Biochemist: The target is a Streptomyces protein containing a barstar (barnase inhibitor) domain: MQLPRYALAAYDPERSPYDDIWALCADAEQLFADQLPDEGATPDELVEPPVRLIGCSARGALRDALDAGGSDLGHGRVLRLGSMGQTLQYAVEGEVVAWIPSARGRGLVDLALDPWTVRPPRAAREVWETWWCGRPEERNGWARHGTAGRAHWLGVARVNGRRRSPDAGPGVSYHLDGRHITDEPAFYCALGEALNGPAGYFGRDLETLSECLRGGFGALAPFTLVWHDAHIARTCLGVTPRTDGRPPSFEELLDFVLRAGVEVVLA

The starting nanobody, numbered sequentially, is: QVQLVESGGGLVQAGGSLRLSCAASGITISGYVLAWYRQDPGKQRALVARISYRGKANYDDSVKGRFTISRDNAKNTVHLQMNSLKPEDTAVYYCNAYYPTLEDNYWGQGTQVTVSS

Predicted complex (target, then binder):
């Protein structure tokens, strides 16, 4: 028996995205795209292939619609699952536009979903496979991924990562392993692990770091960050352009952290 | 720093029209799902209209045929054309930009729309 890798959840902007599961699905096809989005606003019916959810066990309102033979199957969210059924990450959202009986087994269906959101990159898949059997137990598992993969690691870790509860009080010294901090996501991956242990989370950008510093994410400021091998970040941060702006330089990130009440010792 | 800034709200007579605009900075909206929400005092925000990264639009039943959402990726803006306004359309309207795979979910400060009888 194959464990489902995806769930389809009903989209309802007034309800929790995880409250109304329509299907558990063995696999997905045409889910990933590595190309950056083009200019927005495209004519209706311009062709992108649908996302296909494979070997789906339909239930709830979707089961009812399928049994009635209807063509209005609804709007849903595709969730990537871990092996224990936990949600790792939100993958894509769209309209369920078609179905066929699945070759994966009697009573299963394959679903076609016309996406409303940009598809995840293949780098996300690599991260999801790393987290498939549970939370990673070793530090630096994120380091082998590229920039996009590290950003997706942070998305998975926000919900599934290690977190102290209650928060460690102020005045603690934490050791930041700088050996792999070659881009902005790497800083946050390493920071999360310094504060919360392997696969830990403590923000993904300056705004969410500010949120974490206000409490509930494993550590309270003020604290001391002993930054080992900081020369790597000094050389690498702020150099790689992004399509939506320039990431902070080492000096900008350091200045933000210091003003937020975190002492930094460069080692 | 990402900012969404709404404009175009105000006081209008029933039957009138308003055009809400939302200007984004710090992000390029072309890959985002854009939306307008409304909030009545003491209630949670409710979806009014949204537009996919490809330009498909979806509306709450109460505004279909009266409101039109549009996006202008070149100007980094989203708009809500509000026609045939009714007193029950009175609310604070919020612009939203959402990109689920990056977990970006940005909100504007809101703009007041008041429709008098």
């Amino acid at each position: 028996m194959q464990l489902p890798r995806y769930a389809l959840a009903a989209y309802d902007p007034e309800r929790s995205p995880y409250d109304d599961i329509w299907a558990l699905c063995a696999d997905a096809e045409q889910l990933f795209a590595d190309q950056l989005p083009d200019e927005g606003a495209t004519p209706d019916e311009l062709v992108e292939p649908p996302v296909r959810l494979i070997g789906c066990s339909a239930r709830g309102a979707l089961r009812d619609a399928l049994d009635a033979g209807g063509s209005d199957l609804g709007h849903g969210r595709v969730l990537r699952l871990g092996s224990m059924g936990q949600t790792l990450q939100y993958a894509v959202e769209g309209e369920v536009v078609a179905w066929i009986p699945s070759a994966r087994g009697r009573g299963l269906v394959d679903l076609a979903l016309d996406p409303w959101t940009v598809r995840p990159p293949r780098a996300a898949r690599e991260v999801w496979e790393t987290w498939w059997c549970g939370r990673p137990e070793e530090r630096n598992g994120w380091a082998r991924h590229g920039t996009a993969g590290r950003a997706h690691w942070l998305g998975v870790a926000r919900v599934n990562g290690r977190r102290r509860s209650p928060d460690a009080g102020p005045g603690v010294s934490y050791h930041l392993d700088g050996r792999h901090i070659t881009d902005e996501p790497a800083f946050y991956c390493a920071l999360g692990e310094a504060l919360n242990g392997p696969a830990g989370y403590f923000g993904r950008d300056l705004e969410t770091l500010s949120e974490c510093l206000r409490g509930g994410f494993g550590a309270l400021a003020p604290f001391t960050l002993v930054w080992h091998d900081a020369h790597i970040a000094r050389t690498c941060l702020g150099v790689t352009p992004r399509t939506d702006g320039r990431p902070p330089s080492f000096e900008e990130l350091l200045d933000f952290v210091l003003r937020a009440g975190v002492e930094v010792v460069l080692a | 720093q990402v900012q969404l800034v709404e404009s175009g709200g105000g006081l209008v007579q029933a039957g009138g029209s308003l055009r809400l605009s939302c200007a984004a900075s710090g992000i390029t909206i072309s890959g985002y799902v854009l939306a307008w929400y409304r909030q009545d005092p003491g209630k949670q925000r409710a979806l009014v209209a949204r537009i996919s990264y490809r330009g498909k639009a979806n509306y709450d039943d109460s505004v279909k045929g009266r409101f039109t959402i549009s996006r202008d990726n070149a100007k980094n803006t989203v708009h809500l054309q509000m026609n045939s306004l009714k007193p029950e359309d009175t609310a604070v309207y919020y612009c939203n930009a959402y990109y689920p795979t990056l977990e970006d979910n940005y909100w504007g400060q809101g703009t007041q729309v008041t429709v008098s009888s």

Structural biologist: All the structures and binding outcomes here come from prediction rather than measurement.

Biochemist: Is R50K/S52R favourable or unfavourable for binding?

Structural biologist: Strongly unfavourable, by prediction. In CDR2, R50 forms a salt bridge with target E93, hydrogen-bonds to H75 and lies against Y11 and W116, which binder S52 also touches. The variant has no reliable docked position. Lysine may fall short of arginine's partners, or the new arginine may crowd W116.

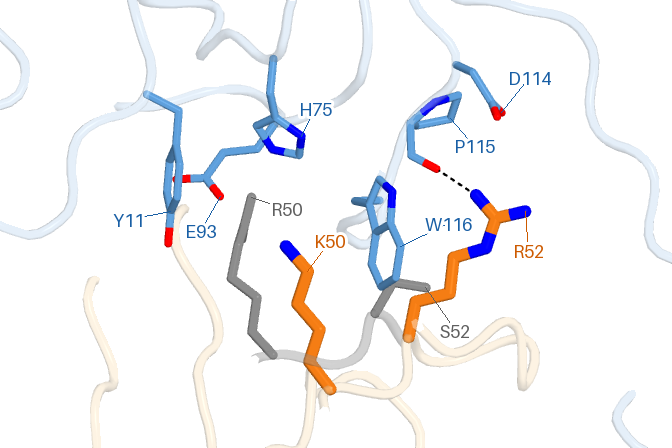
R50K/S52R near target H75, E93 and W116, with old side chains gray, new ones orange and target residues blue. Dashes in these pictures mark polar contacts in a single prediction; the text follows the consensus of the predictions, so the two can differ.

Biochemist: I only want variants that improve binding. Does E103W qualify?

Structural biologist: It doesn't; predicted binding goes down. In CDR3, E103 makes a backbone hydrogen bond to target R204. Tryptophan instead rests against Y90, R158 and V159, but the nanobody shifts, and its L47 and Y98 lose their contacts with target P13 and Y90. The ring is probably too bulky.

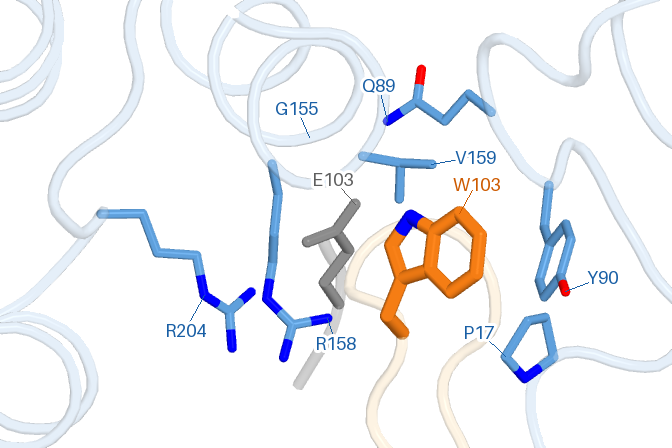
E103W near target Y90, R158, V159 and R204.

Biochemist: Which way does R54V/K56H shift affinity?

Structural biologist: Sharply downward in the prediction, with no convincing complex. Both original CDR2 residues form salt bridges with target D114; R54 also hydrogen-bonds to the L46 backbone, and K56 lies against W116. Losing both positive charges is a plausible cause, though I can't apportion the blame.

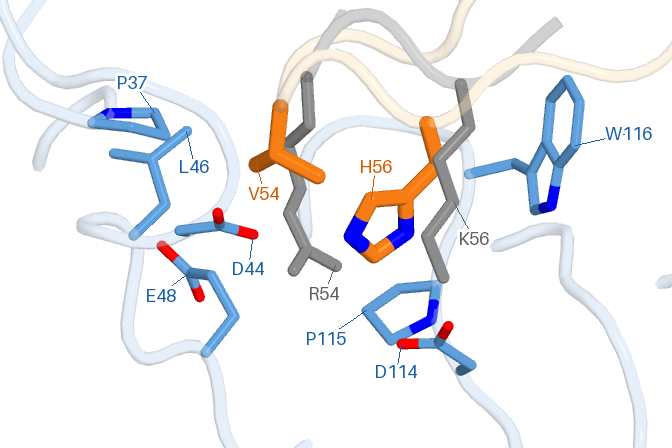
R54V/K56H near target L46, D114 and W116.

Biochemist: What would you expect from P100I?

Structural biologist: Stronger binding, probably. The CDR3 proline touches target Y90 and T117. Isoleucine keeps both and reaches R77, V92 and E93, suggesting that it fills this surface more completely. Contact with Y90 also passes from binder Y98 to E103. This variant becomes the parent sequence.

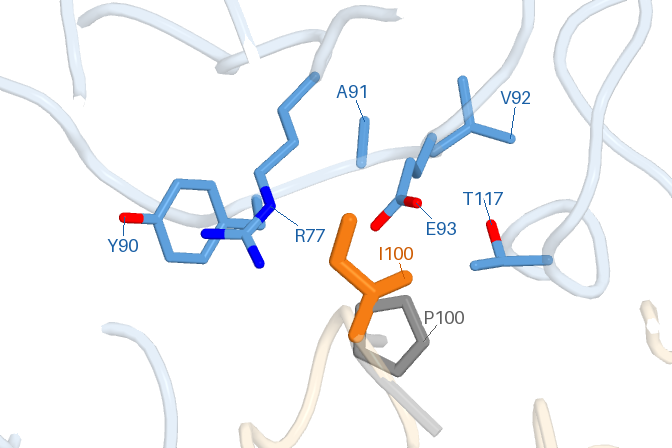
P100I among target R77, Y90, V92, E93 and T117.

Biochemist: Is R54P favourable?

Structural biologist: It is predicted to be very unfavourable. In this parent sequence, R54 rests on target L46, whereas proline only grazes that residue and its surroundings. Proline removes a long, positive side chain near acidic residues and constrains the CDR2 backbone; either could matter. We keep arginine.

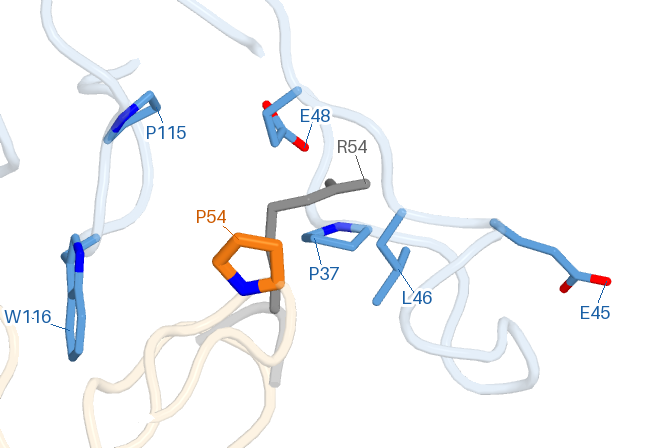
R54P near target L46, E48, P115 and W116.

Biochemist: Does T101Q qualify as an improvement?

Structural biologist: It does; computed binding goes up. This CDR3 position keeps its backbone hydrogen bond to target Q89 and its contacts with A91, P120 and H152. Glutamine adds hydrogen bonds to the backbones of A91 and V118, presumably because its amide reaches farther than threonine's hydroxyl. Binder Y98 also gains a hydrogen bond to target R77. The parent sequence now carries P100I/T101Q.

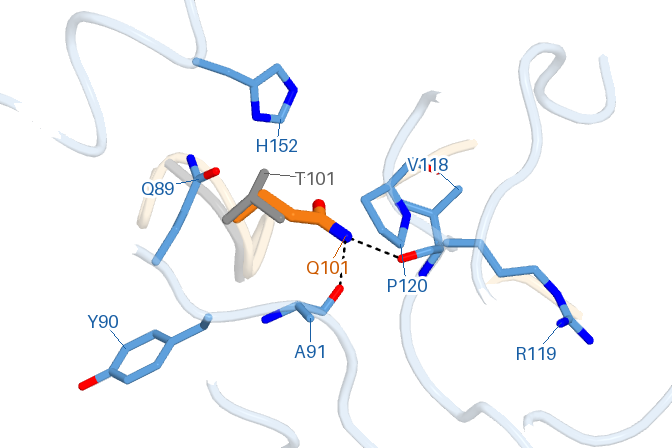
T101Q among target Q89, A91, V118, P120 and H152.

Biochemist: In which direction does S52N/Y98V move affinity?

Structural biologist: Neither; it is predicted to stay about level. N52 still touches target W116 and adds a hydrogen bond to its backbone, while V98 gives up tyrosine's contacts with R77. Binder Y53 loses its backbone bond to W116, and K56 its salt bridge to target E95. Gains and losses may cancel, and neither mutation is kept.

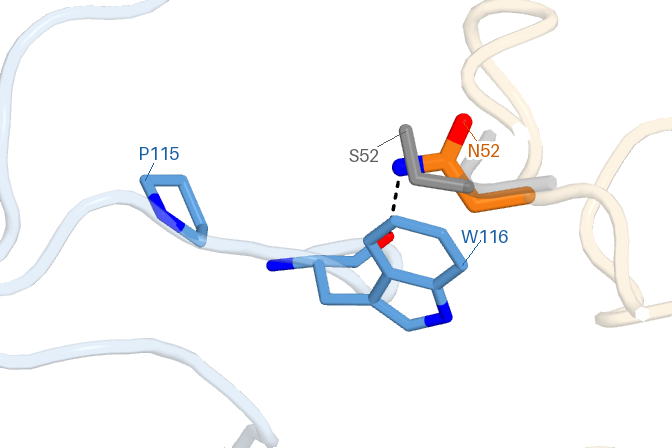
S52N beside target P115 and W116.

Biochemist: What should I expect from S30R?

Structural biologist: Roughly unchanged binding, in the model. The CDR1 serine only brushes target P37. Arginine lies along L36 and E39, hydrogen-bonds to the L36 and P37 backbones and forms a salt bridge with E39, while binder Y98 loosens against target R77. Exposed polar contacts compete with water, which may explain the small return. The parent sequence stands.

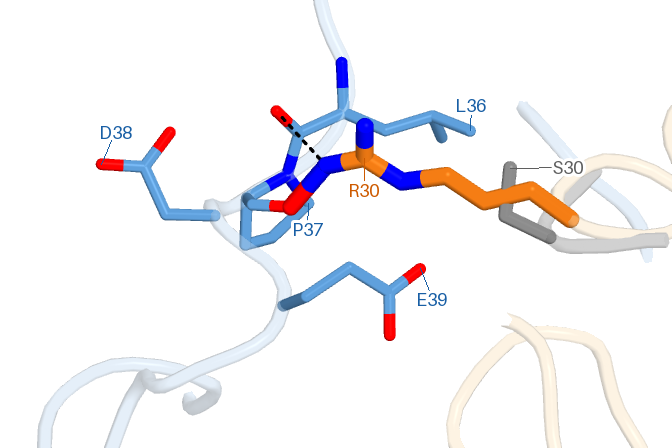
S30R beside target L36, P37 and E39.

Biochemist: Is E103D favourable or unfavourable?

Structural biologist: Neither; the prediction looks neutral. In the current parent sequence, E103 touches target Y90 and forms a salt bridge with R158. The shorter aspartate keeps only the bridge, so the Y90 contact seems dispensable. Glutamate stays.

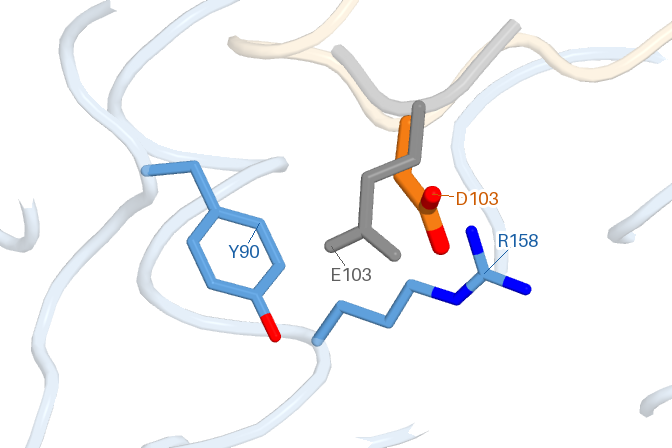
E103D near target Y90 and R158.

Biochemist: Does E103M make the cut?

Structural biologist: It doesn't; modelled binding is flat. Uncharged methionine makes the opposite trade, keeping target Y90 and losing the R158 bridge, which apparently contributes little.

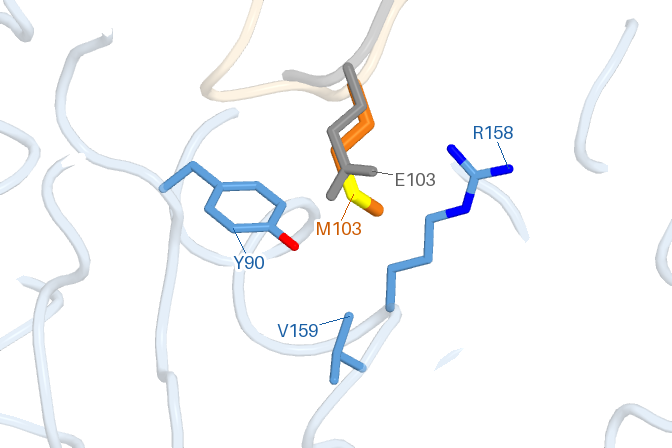
E103M near target Y90, R158 and V159.

Biochemist: Which way does S30Y/I100L push affinity?

Structural biologist: Neither way; it is likely unchanged. Y30 reaches beyond serine to lie on target L36 and E39 and hydrogen-bond to the P37 and E39 backbones. L100 touches the same residues as isoleucine, suggesting that either aliphatic shape fits. The pair is not carried forward.

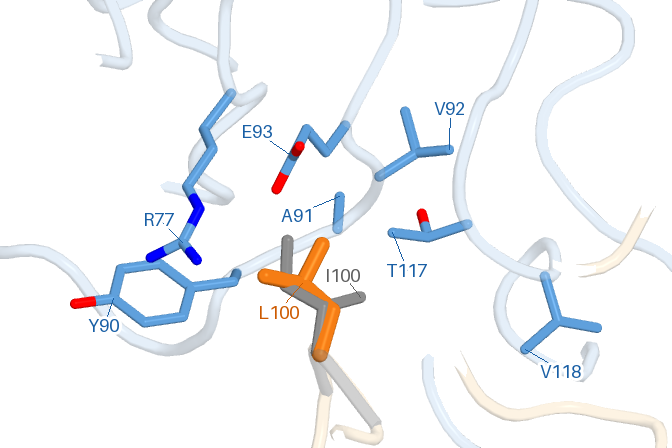
I100L among target R77, Y90, V92, E93 and T117.

Biochemist: What would you expect with E103R?

Structural biologist: About the same predicted binding. Arginine keeps the contact with target Y90 but loses the R158 bridge, and binder R50 loses its bridge to target E93. Since even charge reversal is tolerated, size probably matters more than charge at 103. The parent sequence is unchanged.

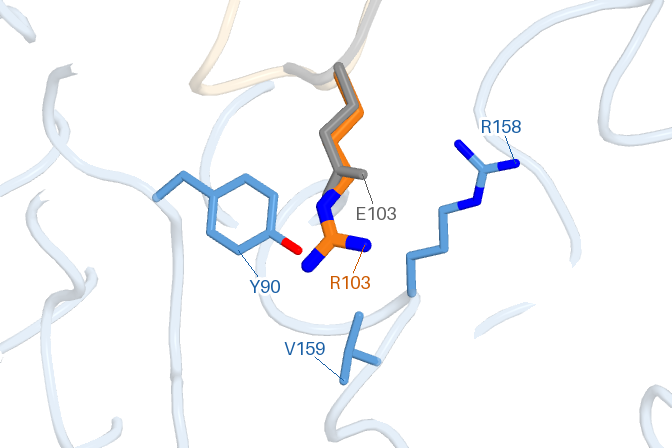
E103R near target Y90, R158 and V159.

Biochemist: Does Y106N help or hurt?

Structural biologist: Neither, according to the prediction. Neither residue makes lasting target contact from this end of CDR3. Elsewhere, binder Y98 lets go of target R77, while binder R54 and R71 pick up target L46 and P43. Tyrosine stays.

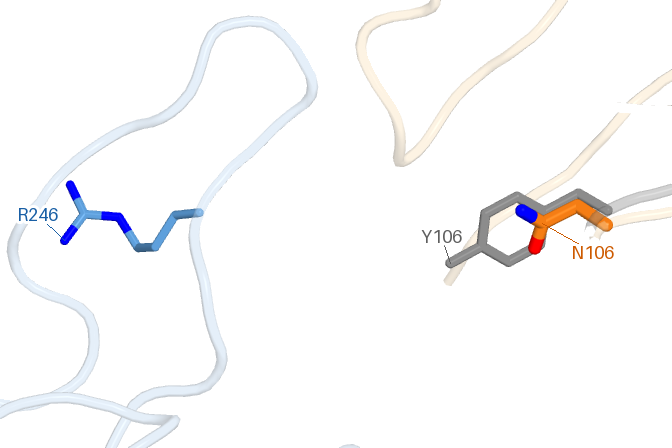
Y106N with target R246.

Biochemist: Does Y98A count as an improvement?

Structural biologist: It doesn't; predicted binding falls steeply. Tyrosine lies against target R77 and hydrogen-bonds to it, whereas alanine merely grazes Y11. Binder Q101 and L102 also lose target P120 and H152, though R50 and N58 gain contacts. Losing R77 can't be the whole explanation, since the Y98V and Y106N variants lose it too. I infer that CDR3 needs some bulk here for support.

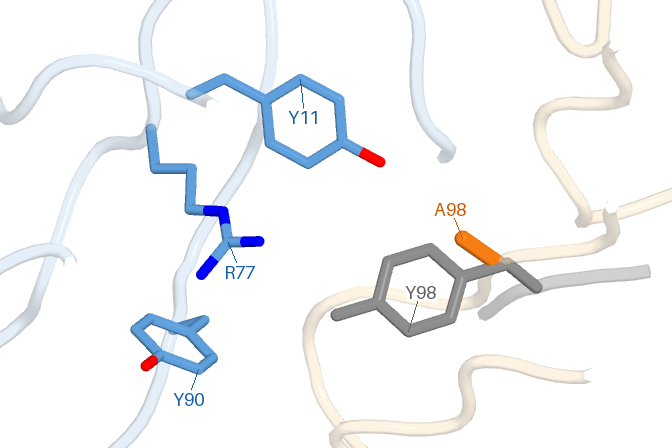
Y98A near target Y11, R77 and Y90.

Biochemist: Where does S52A/Y99W take affinity?

Structural biologist: It likely stays put. A52 touches target W116 as serine does, so the hydroxyl seems unnecessary. In CDR3, W99 keeps tyrosine's contact with target V118 and extends to L36. We leave both behind.

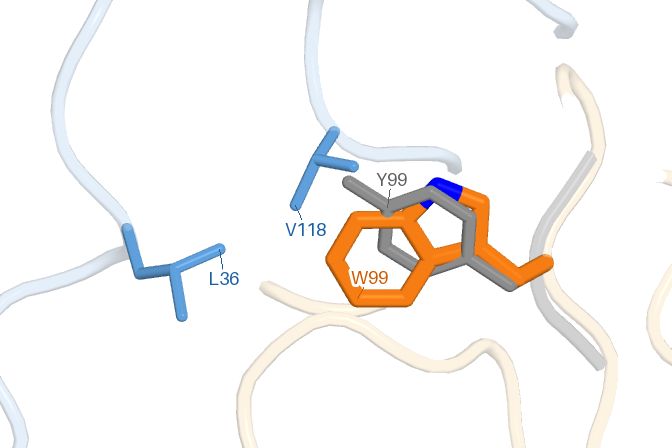
Y99W beside target L36 and V118.

Biochemist: What would you expect from S30R/S52N?

Structural biologist: Probably stronger binding. R30 again grips the target's L36 to E39 loop, which serine hardly reaches, and N52 adds its hydrogen bond to the W116 backbone. Binder L102 gains target A151, although Y53 and K56 again lose their links to target W116 and E95. S30R alone looks neutral and S52N never appears alone, so the credit belongs to the pair. Both join the parent sequence.

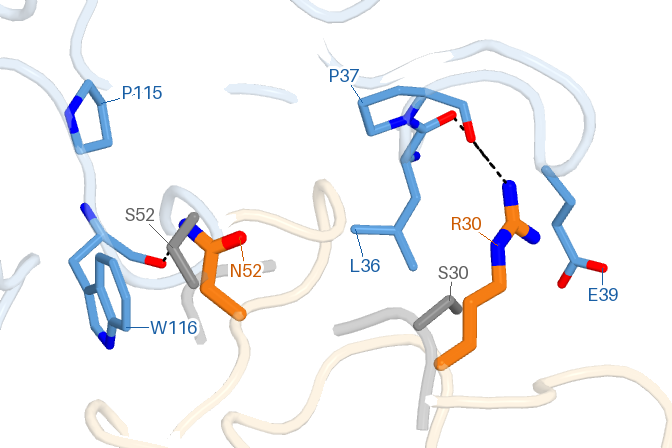
S30R/S52N near target L36, P37, E39 and W116.

Biochemist: Is I51L favourable or unfavourable?

Structural biologist: It is predicted to be neutral. The CDR2 isoleucine only skims target W116, and leucine makes no persistent contact, so little changes. Isoleucine stays.

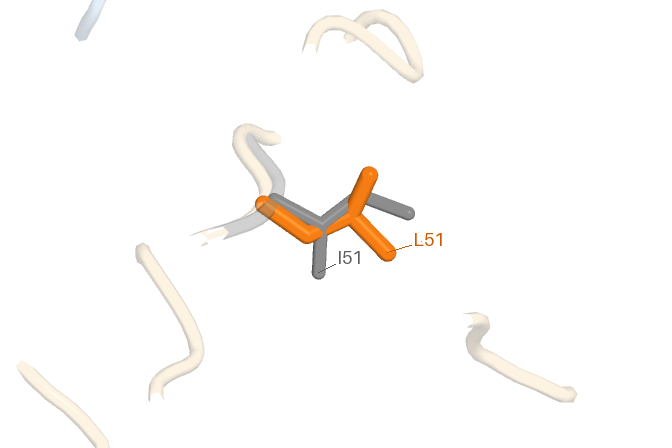
I51L, with no target residue close enough to draw.

Biochemist: Which design is best overall?

Structural biologist: S30R/S52N/P100I/T101Q, which has a confidently modelled interface and is predicted to bind far better than the start: QVQLVESGGGLVQAGGSLRLSCAASGITIRGYVLAWYRQDPGKQRALVARINYRGKANYDDSVKGRFTISRDNAKNTVHLQMNSLKPEDTAVYYCNAYYIQLEDNYWGQGTQVTVSS

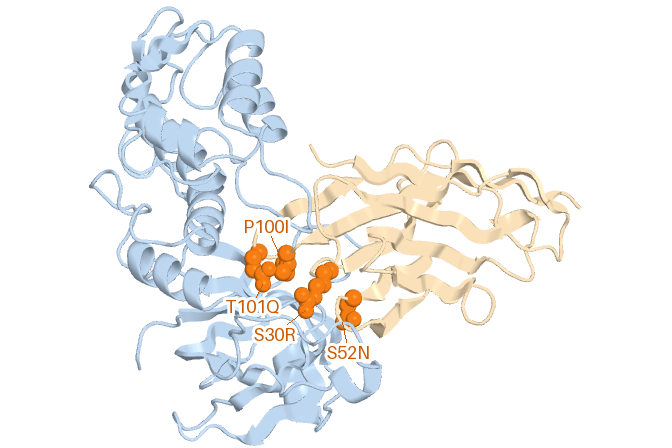
The final complex, with the target pale blue, the binder pale orange and the changed side chains as orange spheres.

Biochemist: So what does this target want from a binder?

Structural biologist: The predictions favour a CDR2 that surrounds target W116 and meets nearby acids with positive charge: binder R50 to target E93, R54 and K56 to D114. Binder Y53 adds a hydrogen bond to target E48. Small residues fit at 52, and asparagine there helps when paired with R30, which reaches target E39.

In CDR3, they favour a branched aliphatic residue at 100 against target Y90 and V92, glutamine at 101 to reach the target backbone, and enough bulk at 98. Binder L102 rests on target A151 and H152, and D104 pairs with target R204, though neither is varied. Position 103 accepts either charge or none.

They argue against tryptophan at 103, alanine at 98, proline at 54, and the pairs R50K/S52R and R54V/K56H. Extra contacts at the rim, as at 30 or 99, do not by themselves promise better predicted binding.